Antibody substitutions against ribosomal protein uL24

The surface covered by the binder was a stretch of strands and adjoining loops on large ribosomal subunit protein uL24 from Verrucomicrobiota, where hydrophobic side chains lay among glutamates and basic residues. The binder was an antibody Fv. All structures and outcomes here were computed, and no affinity was measured.

Target sequence: MKNRLKNGDEVVILSGEHKGERGKILQVFPRRERVLVEAINMIKRHQKKESDTKNPEGGILEREAPIHLSKVMKADLYDQRRATKNTGDEGSG

Starting design: VH: EVQLQESGPSLVKPSQTLSLTCSVTGDSITYYSWNWIRKFPGNKLEYMGYINYRGSANYNPSLESRISITRDTSKNQYYLQLNSVTTEDTATYFCARLPYLGFQAYWGQGTTLTVSS VL: QAVVTQESALTTSPGETVTLTCRSSTGAVTKGSAANWVQEKPDHLFTGLIGGRNDRLPGVPARFSGSLIGDKAALTITGAQTEDEAIYFCALRHSGLWVFGGGTKLTVL

Here is the predicted structure of the unmutated complex.
Amino acid sequence: MKNRLKNGDEVVILSGEHKGERGKILQVFPRRERVLVEAINMIKRHQKKESDTKNPEGGILEREAPIHLSKVMKADLYDQRRATKNTGDEGSG
Amino acid sequence: EVQLQESGPSLVKPSQTLSLTCSVTGDSITYYSWNWIRKFPGNKLEYMGYINYRGSANYNPSLESRISITRDTSKNQYYLQLNSVTTEDTATYFCARLPYLGFQAYWGQGTTLTVSS
Amino acid sequence: QAVVTQESALTTSPGETVTLTCRSSTGAVTKGSAANWVQEKPDHLFTGLIGGRNDRLPGVPARFSGSLIGDKAALTITGAQTEDEAIYFCALRHSGLWVFGGGTKLTVL
């Protein structure tokens, strides 16, 4: 199921607040059925105290959080299916 | 306060390699993705690529055969290298931090590089 | 390849409301895709205005706001001022990379 996705693939987000957005896979977590998609599902995360360099945002960073594999589809497949639906009633498939 | 400053030569000959440095103060380059953008004569911007907080680079496909973005975390600098330049690479080059979650965007002042024989 | 389209030029007057738009050739712009809006003034002075989820960036005047209008990202200047005369670029994210629009030259007279 998740074996078709790999780092560097462009995907389209299928559901949720990022629906219709596109991004590149940064990392796949096969056992957890999760993926990191660049710039998708960004969250604030606290910087660890041991950092030697000041963070201008007061120790808060932005990072991608994992999303479920079922929420993504390879962009070329998504576009192919969408083009097929838009060509008429006999164009399904 | 975060500051970005581009440095490098202002003139490069065709077929040579341009090399630019972005020096970052007030932030660690290991915390965010760091970008290179160029502005052509005629006011067109082109996004060139970035190096992410993990040290991995990603490039505009139109440049992928010629571009390299690297960093030196001990100097808090990241670099642009563009091979096999032509006069079409004449532009003002900017380094920038572009935000994802409403954090501040920072742009360098830009450095103009001319490709001419 | 993705193309990002903006109005080439707009004219407004001080005190008026003006809206700039930004469209992607690949589909609708969504609130999660985080369109970036930047202002360029003379001497290559780039200032970020809008990022994140249509968030006004720190220090940006309240007259600037980001939104979605239909399938497009929009930058609205409510009560334009003469110092707002500038070129405005939007950047949309595609395949992990930013794609800039052609920029909108805003004239305030």
């Amino acid at each position: 199921m998740k074996n078709r996705l790999k780092n560097g693939d462009e995907v389209v987000i299928l559901s949720g607040e990022h629906k219709g957005e596109r991004g590149k896979i940064l990392q796949v977590f096969p056992r957890r059925e999760r993926v990191l998609v660049e710039a998708i599902n960004m969250i604030k995360r606290h910087q660890k105290k041991e950092s030697d360099t000041k963070n201008p945002e007061g120790g808060i960073l932005e990072r991608e959080a994992p999303i479920h594999l079922s929420k993504v589809m390879k962009a070329d497949l998504y576009d192919q299916r969408r083009a097929t639906k838009n060509t008429g009633d006999e164009g399904s498939g | 306060e975060v500051q970005l400053q581009e440095s490098g030569p202002s003139l490069v000959k065709p077929s040579q390699t341009l090399s630019l440095t972005c020096s970052v103060t007030g932030d660690s380059i290991t915390y965010y993705s760091w970008n290179w953008i160029r502005k052509f004569p005629g006011n067109k911007l082109e996004y060139m690529g970035y190096i992410n907080y993990r040290g991995s680079a990603n490039y505009n496909p139109s440049l992928e055969s010629r571009i390299s973005i690297t960093r030196d975390t001990s100097k808090n600098q990241y670099y642009l290298q563009l091979n096999s330049v032509t006069t079409e690479d004449t532009a003002t080059y900017f380094c920038a931090r572009l935000p994802y979650l409403g954090f501040q965007a920072y742009w360098g002042q830009g450095t103009t590089l001319t490709v001419s024989s | 390849q993705a193309v990002v389209t903006q109005e080439s030029a707009l004219t407004t007057s001080p005190g008026e409301t003006v809206t700039l738009t930004c469209r992607s050739s690949t589909g609708a712009v969504t609130k999660g895709s985080a369109a970036n809006w930047v202002q360029e003034k003379p001497d290559h002075l780039f200032t970020g205005l809008i990022g994140g989820r249509n968030d006004r960036l720190p220090g940006v005047p309240a007259r600037f706001s980001g939104s979605l209008i239909g399938d497009k990202a929009a930058l609205t200047i409510t009560g334009a001022q003469t110092e707002d005369e500038a070129i405005y670029f939007c950047a949309l994210r595609h395949s992990g990379l930013w794609v800039f629009g052609g920029g909108t030259k805003l004239t305030v007279l």

Binder residues carry H: for the heavy chain or L: for the light chain, and target residues have no prefix. Numbering is sequential along each chain. Each round was built on and compared with the baseline, the best design up to that point.

Round 1 changed Y to S at position H:100 and G to D at position L:96, a large predicted loss. In CDR-H3, H:Y100 had rested against M42 and E62 and made a backbone hydrogen bond to E62, while L:G96 in CDR-L3 had no stable contact. The variant could not be placed reliably, so the lost ring and the added charge both remained possible causes.

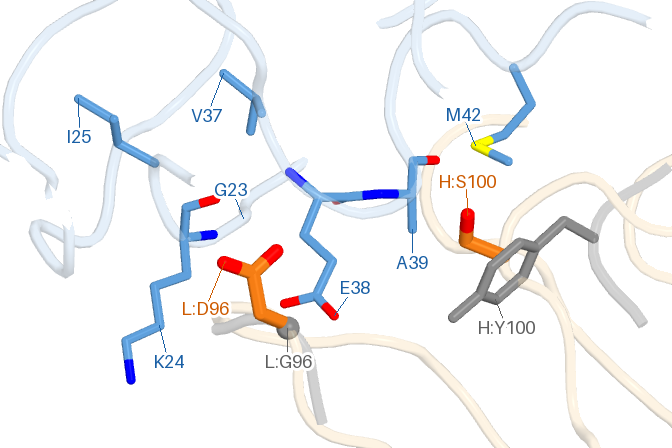
Y to S at H:100 and G to D at L:96, overlaid on the earlier pose near K24, E38, A39 and M42, with old side chains gray, new ones orange and target residues blue. Here and below, any dashes link polar atoms that lie close in one sampled model; the description keeps to bonds found in a majority of the models.

Round 2 changed R to G at position L:93 and was predicted to be strongly deleterious. This CDR-L3 arginine had lain against A39, and no dependable pose emerged without it. Glycine may have both removed the contact and loosened the loop.

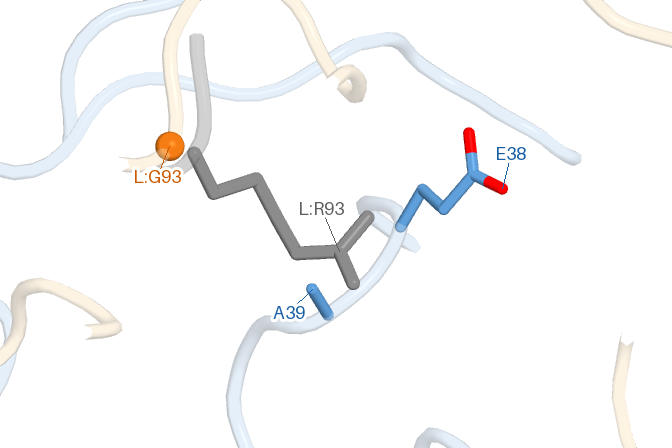
R to G at L:93, overlaid on the earlier pose beside E38 and A39.

Round 3 paired Y to H at position H:53 with G to R at position L:32, and was predicted to be severely damaging. In CDR-H2, H:Y53 had packed against R63 and hydrogen-bonded to E64. In CDR-L1, L:G32 had only grazed E17, H18 and E21. The new complex was too uncertain to explain the result.

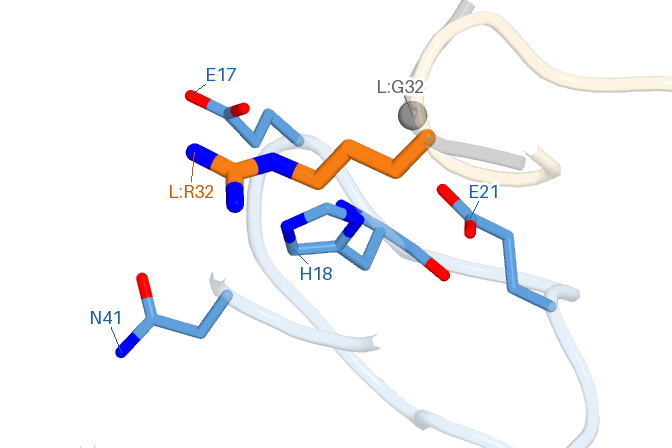
G to R at L:32, overlaid on the earlier pose near E17, H18 and E21.

Round 4, Y to G at position H:32 with G to K at position L:96, gave a predicted loss. The CDR-H1 tyrosine had hydrogen-bonded to E57 and covered L61 and E62, and glycine did neither. The lysine reached E38 and A39, but the pose shifted and H:F103 left L61, suggesting that the new contacts could not make up for the lost packing.

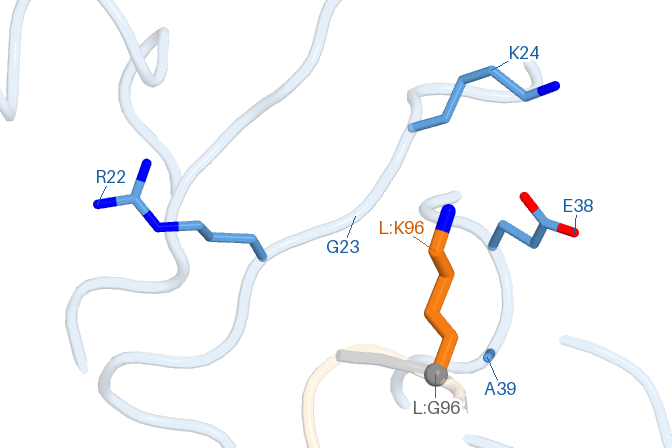
G to K at L:96 near E38 and A39, with the old binder overlaid on the new pose.

Round 5 changed Y to Q at position H:53 and F to W at position H:103, and was predicted to be deleterious. Glutamine only skimmed E62, R63 and E64, without the tyrosine's hydrogen bond. The larger CDR-H3 ring kept K44, I60 and E62 but lost L61, so either site may have fitted less well.

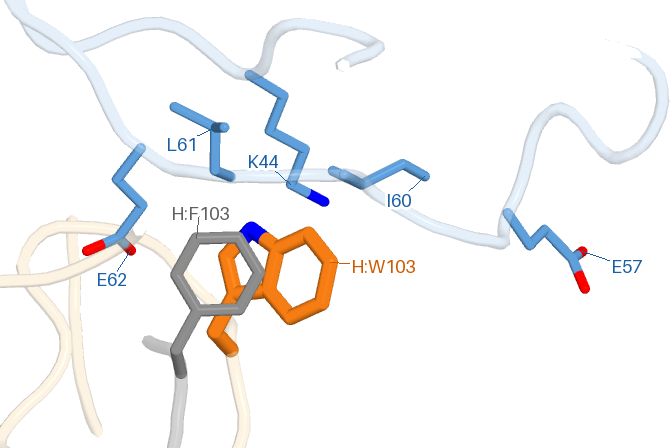
F to W at H:103 among K44, I60, L61 and E62.

Round 6 combined G to A at position H:102 with S to N at position L:95, for a predicted gain. Neither residue at H:102 had a steady contact. At L:95, a hydrogen bond to E10 gave way to packing against R22 and a hydrogen bond to its backbone. The longer amide may have suited that strand, though alanine could also have stiffened CDR-H3. Both substitutions entered the baseline.

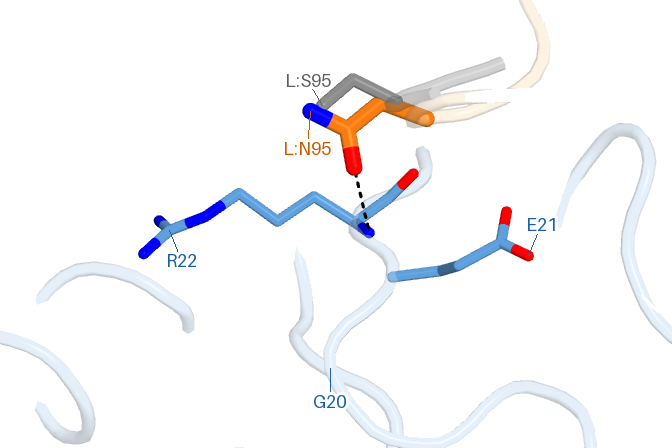
S to N at L:95 near G20, E21 and R22, with the old binder overlaid on the new pose.

Round 7 changed Y to D at position H:53 and G to M at position L:32, and the predicted loss was large. Aspartate traded the tyrosine's packing and hydrogen bond for a salt bridge to R63, while methionine settled against E17 and H18. Elsewhere, H:Y31 lost its backbone bond to R63, H:R54 left L26 and H:Y100 left A39. H:R54 paired with E64 but came close to the like-charged R63. The new salt bridges apparently did not offset this disruption.

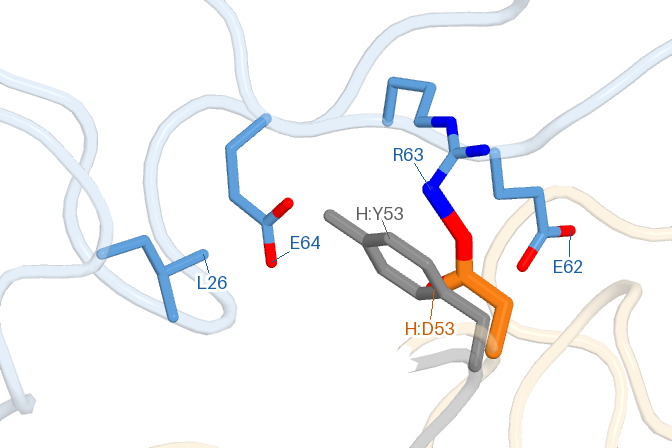
Y to D at H:53 beside L26, R63 and E64.

Round 8, P to Y at position H:99, was predicted to be damaging. Tyrosine lay against E62, which proline had hardly reached. However, H:Y100 lost its packing there, H:F103 left E57 and H:Y32 lost a hydrogen bond to the I60 backbone. The extra ring probably displaced its neighbours, or the proline had helped shape CDR-H3.

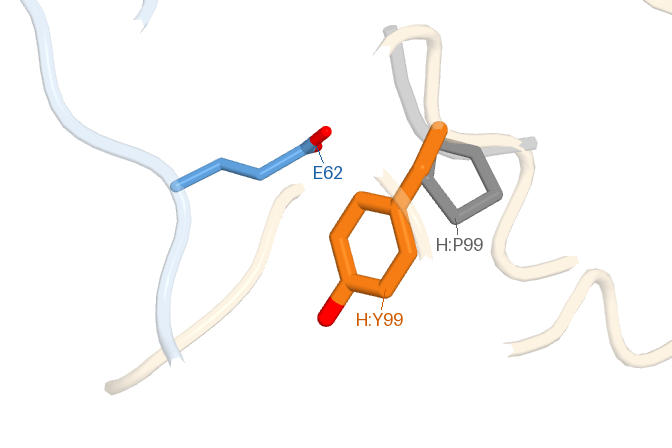
P to Y at H:99 beside E62.

Round 9 introduced N to E at position H:58 and G to K at position L:32, with a large predicted loss. In CDR-H2, where asparagine had no lasting contact, glutamate formed a salt bridge with K24 but also approached the acidic E38. Lysine pressed against E17, whose salt bridge with L:R53 disappeared. Repulsion and competition for E17 were both plausible costs.

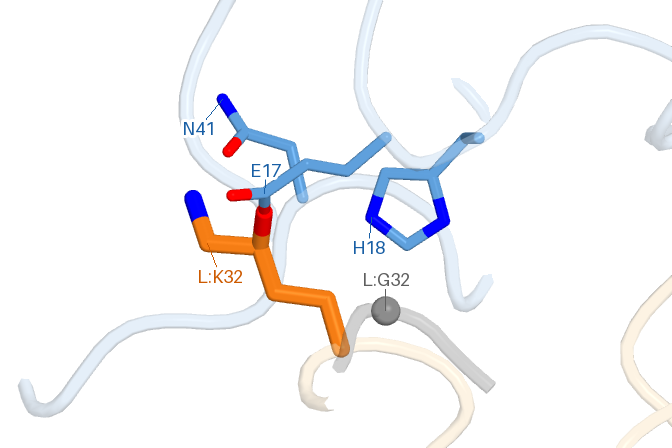
G to K at L:32 near E17, H18 and N41.

Round 10 changed Y to H at position H:53 and Y to W at position H:100, and was predicted to be strongly deleterious. Histidine stayed against R63 but lost both the packing and the hydrogen bond with E64. Tryptophan retained the contacts with A39, M42 and E62. The contacts pointed toward H:53, although a cost from the bulkier tryptophan could not be excluded.

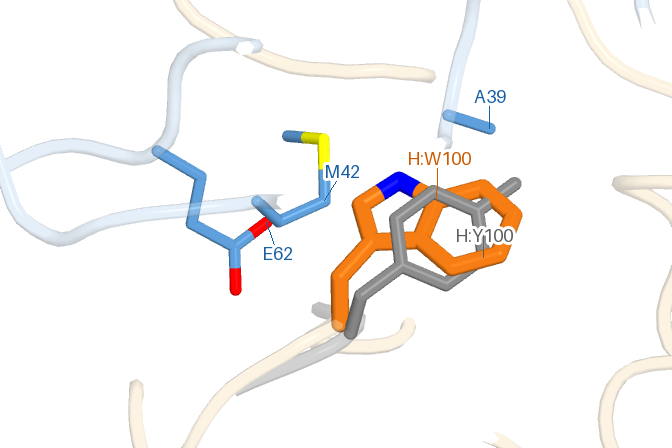
Y to W at H:100 beside A39, M42 and E62.

Round 11, Y to N at position H:31 with G to S at position L:96, was predicted to be beneficial. Asparagine gave up the tyrosine's contact with K49, kept L61 and the backbone bond to R63, and added hydrogen bonds to Q47 and T53. Serine remained at the fringe of the interface. H:R54 also gained a hydrogen bond to the L26 backbone, and L:R93 a salt bridge with E21. These polar contacts may together have explained the gain, and both substitutions were carried forward.

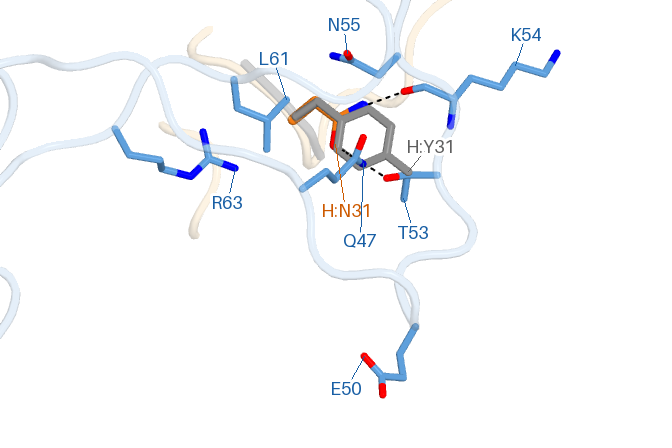
Y to N at H:31 among Q47, T53, L61 and R63.

Round 12 changed Y to F at position H:32 and L to G at position H:101, a predicted loss. Phenylalanine contacted I60 and E62 but lacked the hydroxyl that had bonded to E57 and the I60 backbone. Leucine had spanned M42, I43, K44 and E62 with a backbone bond to E62, whereas glycine merely brushed E62. Either set of lost contacts could have mattered.

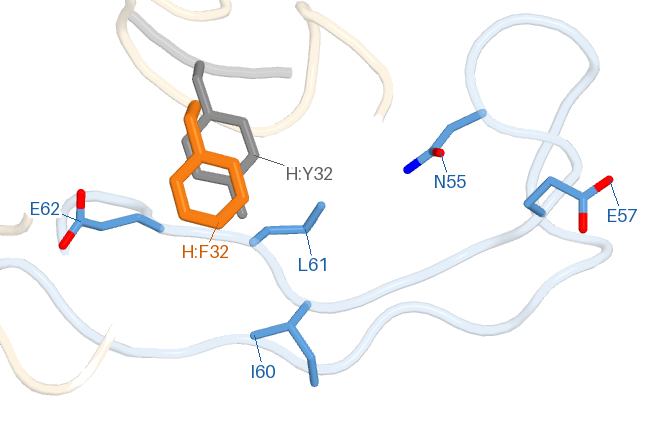
Y to F at H:32 near E57, I60, L61 and E62.

Round 13 paired G to D at position L:32 with N to T at position L:95, and was predicted to be deleterious. Aspartate put a negative charge against E17, and the salt bridge from L:R53 was lost. Threonine still touched R22 but no longer bonded to its backbone. Both sites may have contributed.

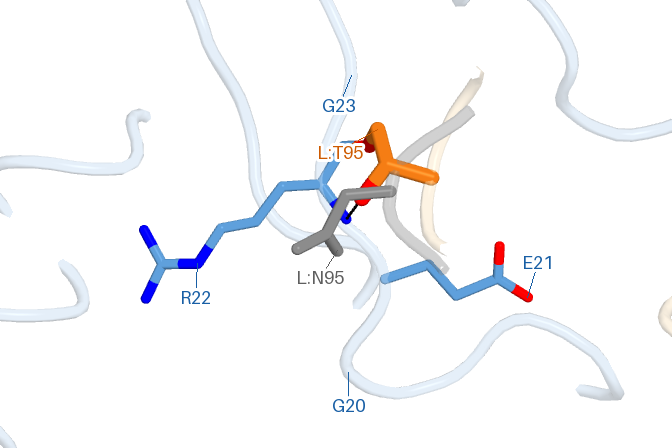
N to T at L:95 beside E21, R22 and G23.

Round 14, N to K at position H:31 with Y to V at position H:53, was predicted to be severely damaging. It removed the side chains that had hydrogen-bonded to Q47, T53 and E64. That was a plausible cause, but the variant had no reliable placement from which to read new contacts.

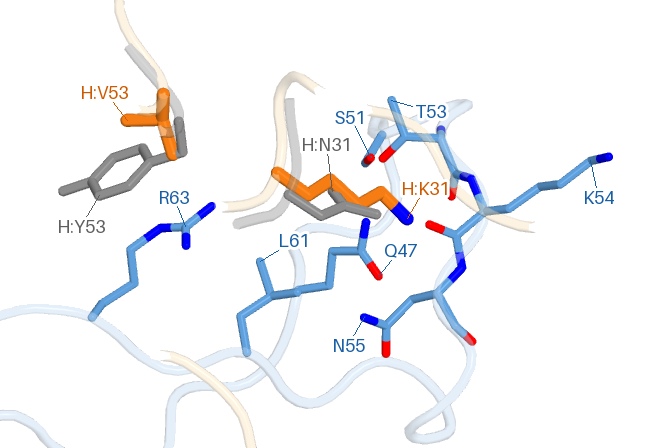
N to K at H:31 and Y to V at H:53, overlaid on the earlier pose near Q47, T53, L61 and R63.

Round 15 changed S to Q at position H:28 and S to D at position L:96, producing a large predicted loss. In CDR-H1, glutamine lost the serine's contact with T53. Aspartate sat near E38, which lost a hydrogen bond from H:N58, and contacts from H:D27 to P56 and H:R54 to L26 also lapsed. Repulsion from E38 would fit round 1 too, though neither round isolated the aspartate.

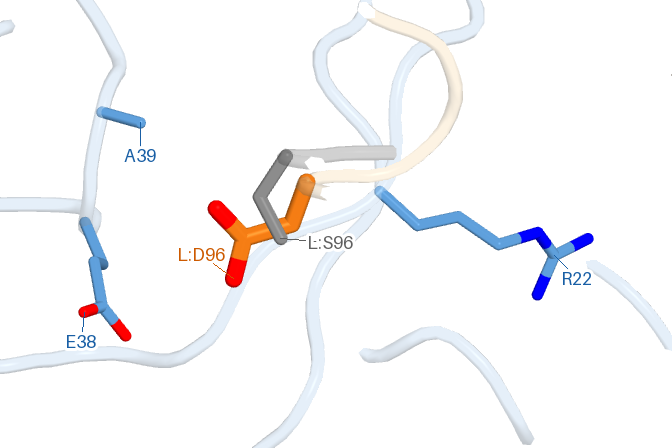
S to D at L:96 near R22, E38 and A39.

Round 16 combined G to L at position H:26 with Y to W at position H:106, and was predicted to be neutral. Both original residues had been marginal contacts near P56. Leucine now leaned on K54, while tryptophan grazed N55. H:V2 and H:D27 left P56, H:Y53 gained packing against E64, and H:R97 moved its salt bridge from E57 to E62. The changes seemed to cancel, and the baseline stayed as it was.

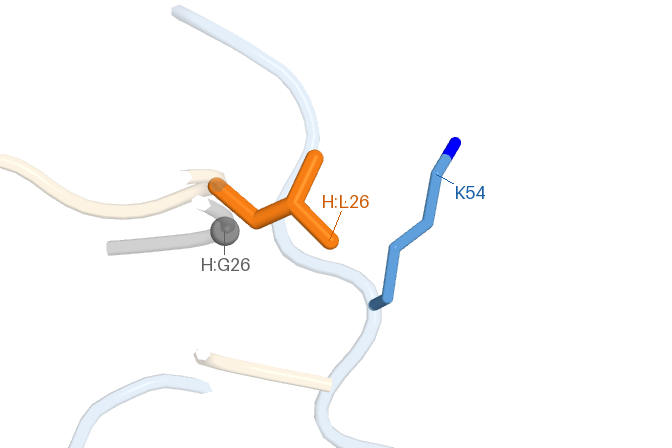
G to L at H:26 beside K54, with the old binder overlaid on the new pose.

Round 17 changed Y to F at position H:32 alone and was predicted to be advantageous. The ring stayed against L61 and E62 without the hydrogen bonds to E57 and I60. H:Y53 gained packing against E64, and L:R93 lost a hydrogen bond to H18. The contacts did not clearly explain the gain, though the hydroxyl may have cost more to bury than its bonds returned. The substitution was kept, and it implicated the glycine at H:101 in the round 12 loss.

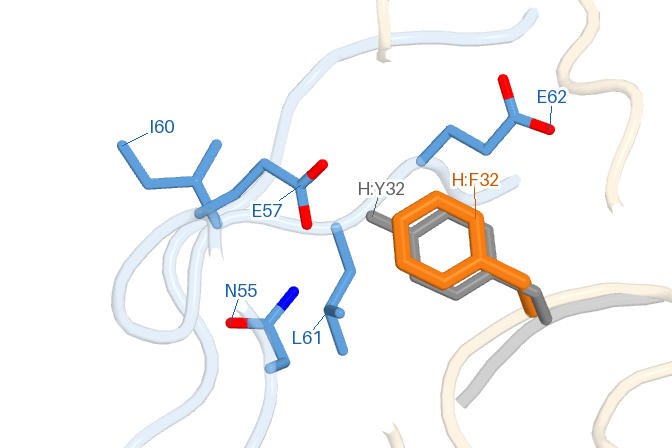
Y to F at H:32 among N55, E57, I60, L61 and E62.

This design was the best overall, with a confidently modelled interface and a large predicted gain over the start. Its new residues were H:N31, H:F32, H:A102, L:N95 and L:S96.

Final design: VH: EVQLQESGPSLVKPSQTLSLTCSVTGDSITNFSWNWIRKFPGNKLEYMGYINYRGSANYNPSLESRISITRDTSKNQYYLQLNSVTTEDTATYFCARLPYLAFQAYWGQGTTLTVSS VL: QAVVTQESALTTSPGETVTLTCRSSTGAVTKGSAANWVQEKPDHLFTGLIGGRNDRLPGVPARFSGSLIGDKAALTITGAQTEDEAIYFCALRHNSLWVFGGGTKLTVL

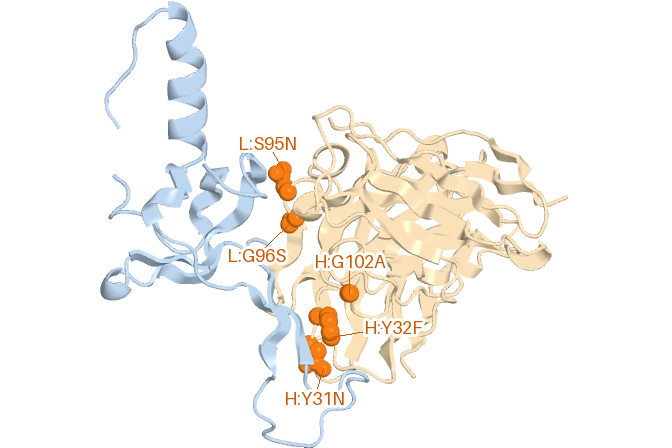
The whole final complex, with the target pale blue, the binder pale orange and side chains that differ from the start as orange spheres.

Against this target, the predictions favored a hydrophobic centre over the strands from M42 to K44 and I60 to E62: phenylalanine at H:32 and H:103, tyrosine at H:100 and leucine at H:101, with backbone hydrogen bonds to E62 and proline retained at H:99. Around it they favored tyrosine at H:53 against R63 and E64, arginine at L:93 against A39 and E21, and asparagines at H:31 and L:95, each introduced alongside another substitution. H:R97 and L:R53 supplied salt bridges to E57 and E17, while H:Y50, H:N52 and H:N58 hydrogen-bonded to E38.

The predictions disfavored cutting contact residues back to glycine, placing acids near E17 or E38, replacing H:Y53 and enlarging L:G32, although the last three patterns came only from paired substitutions. They generally favored preserving the existing packing over adding a contact or salt bridge that displaced it.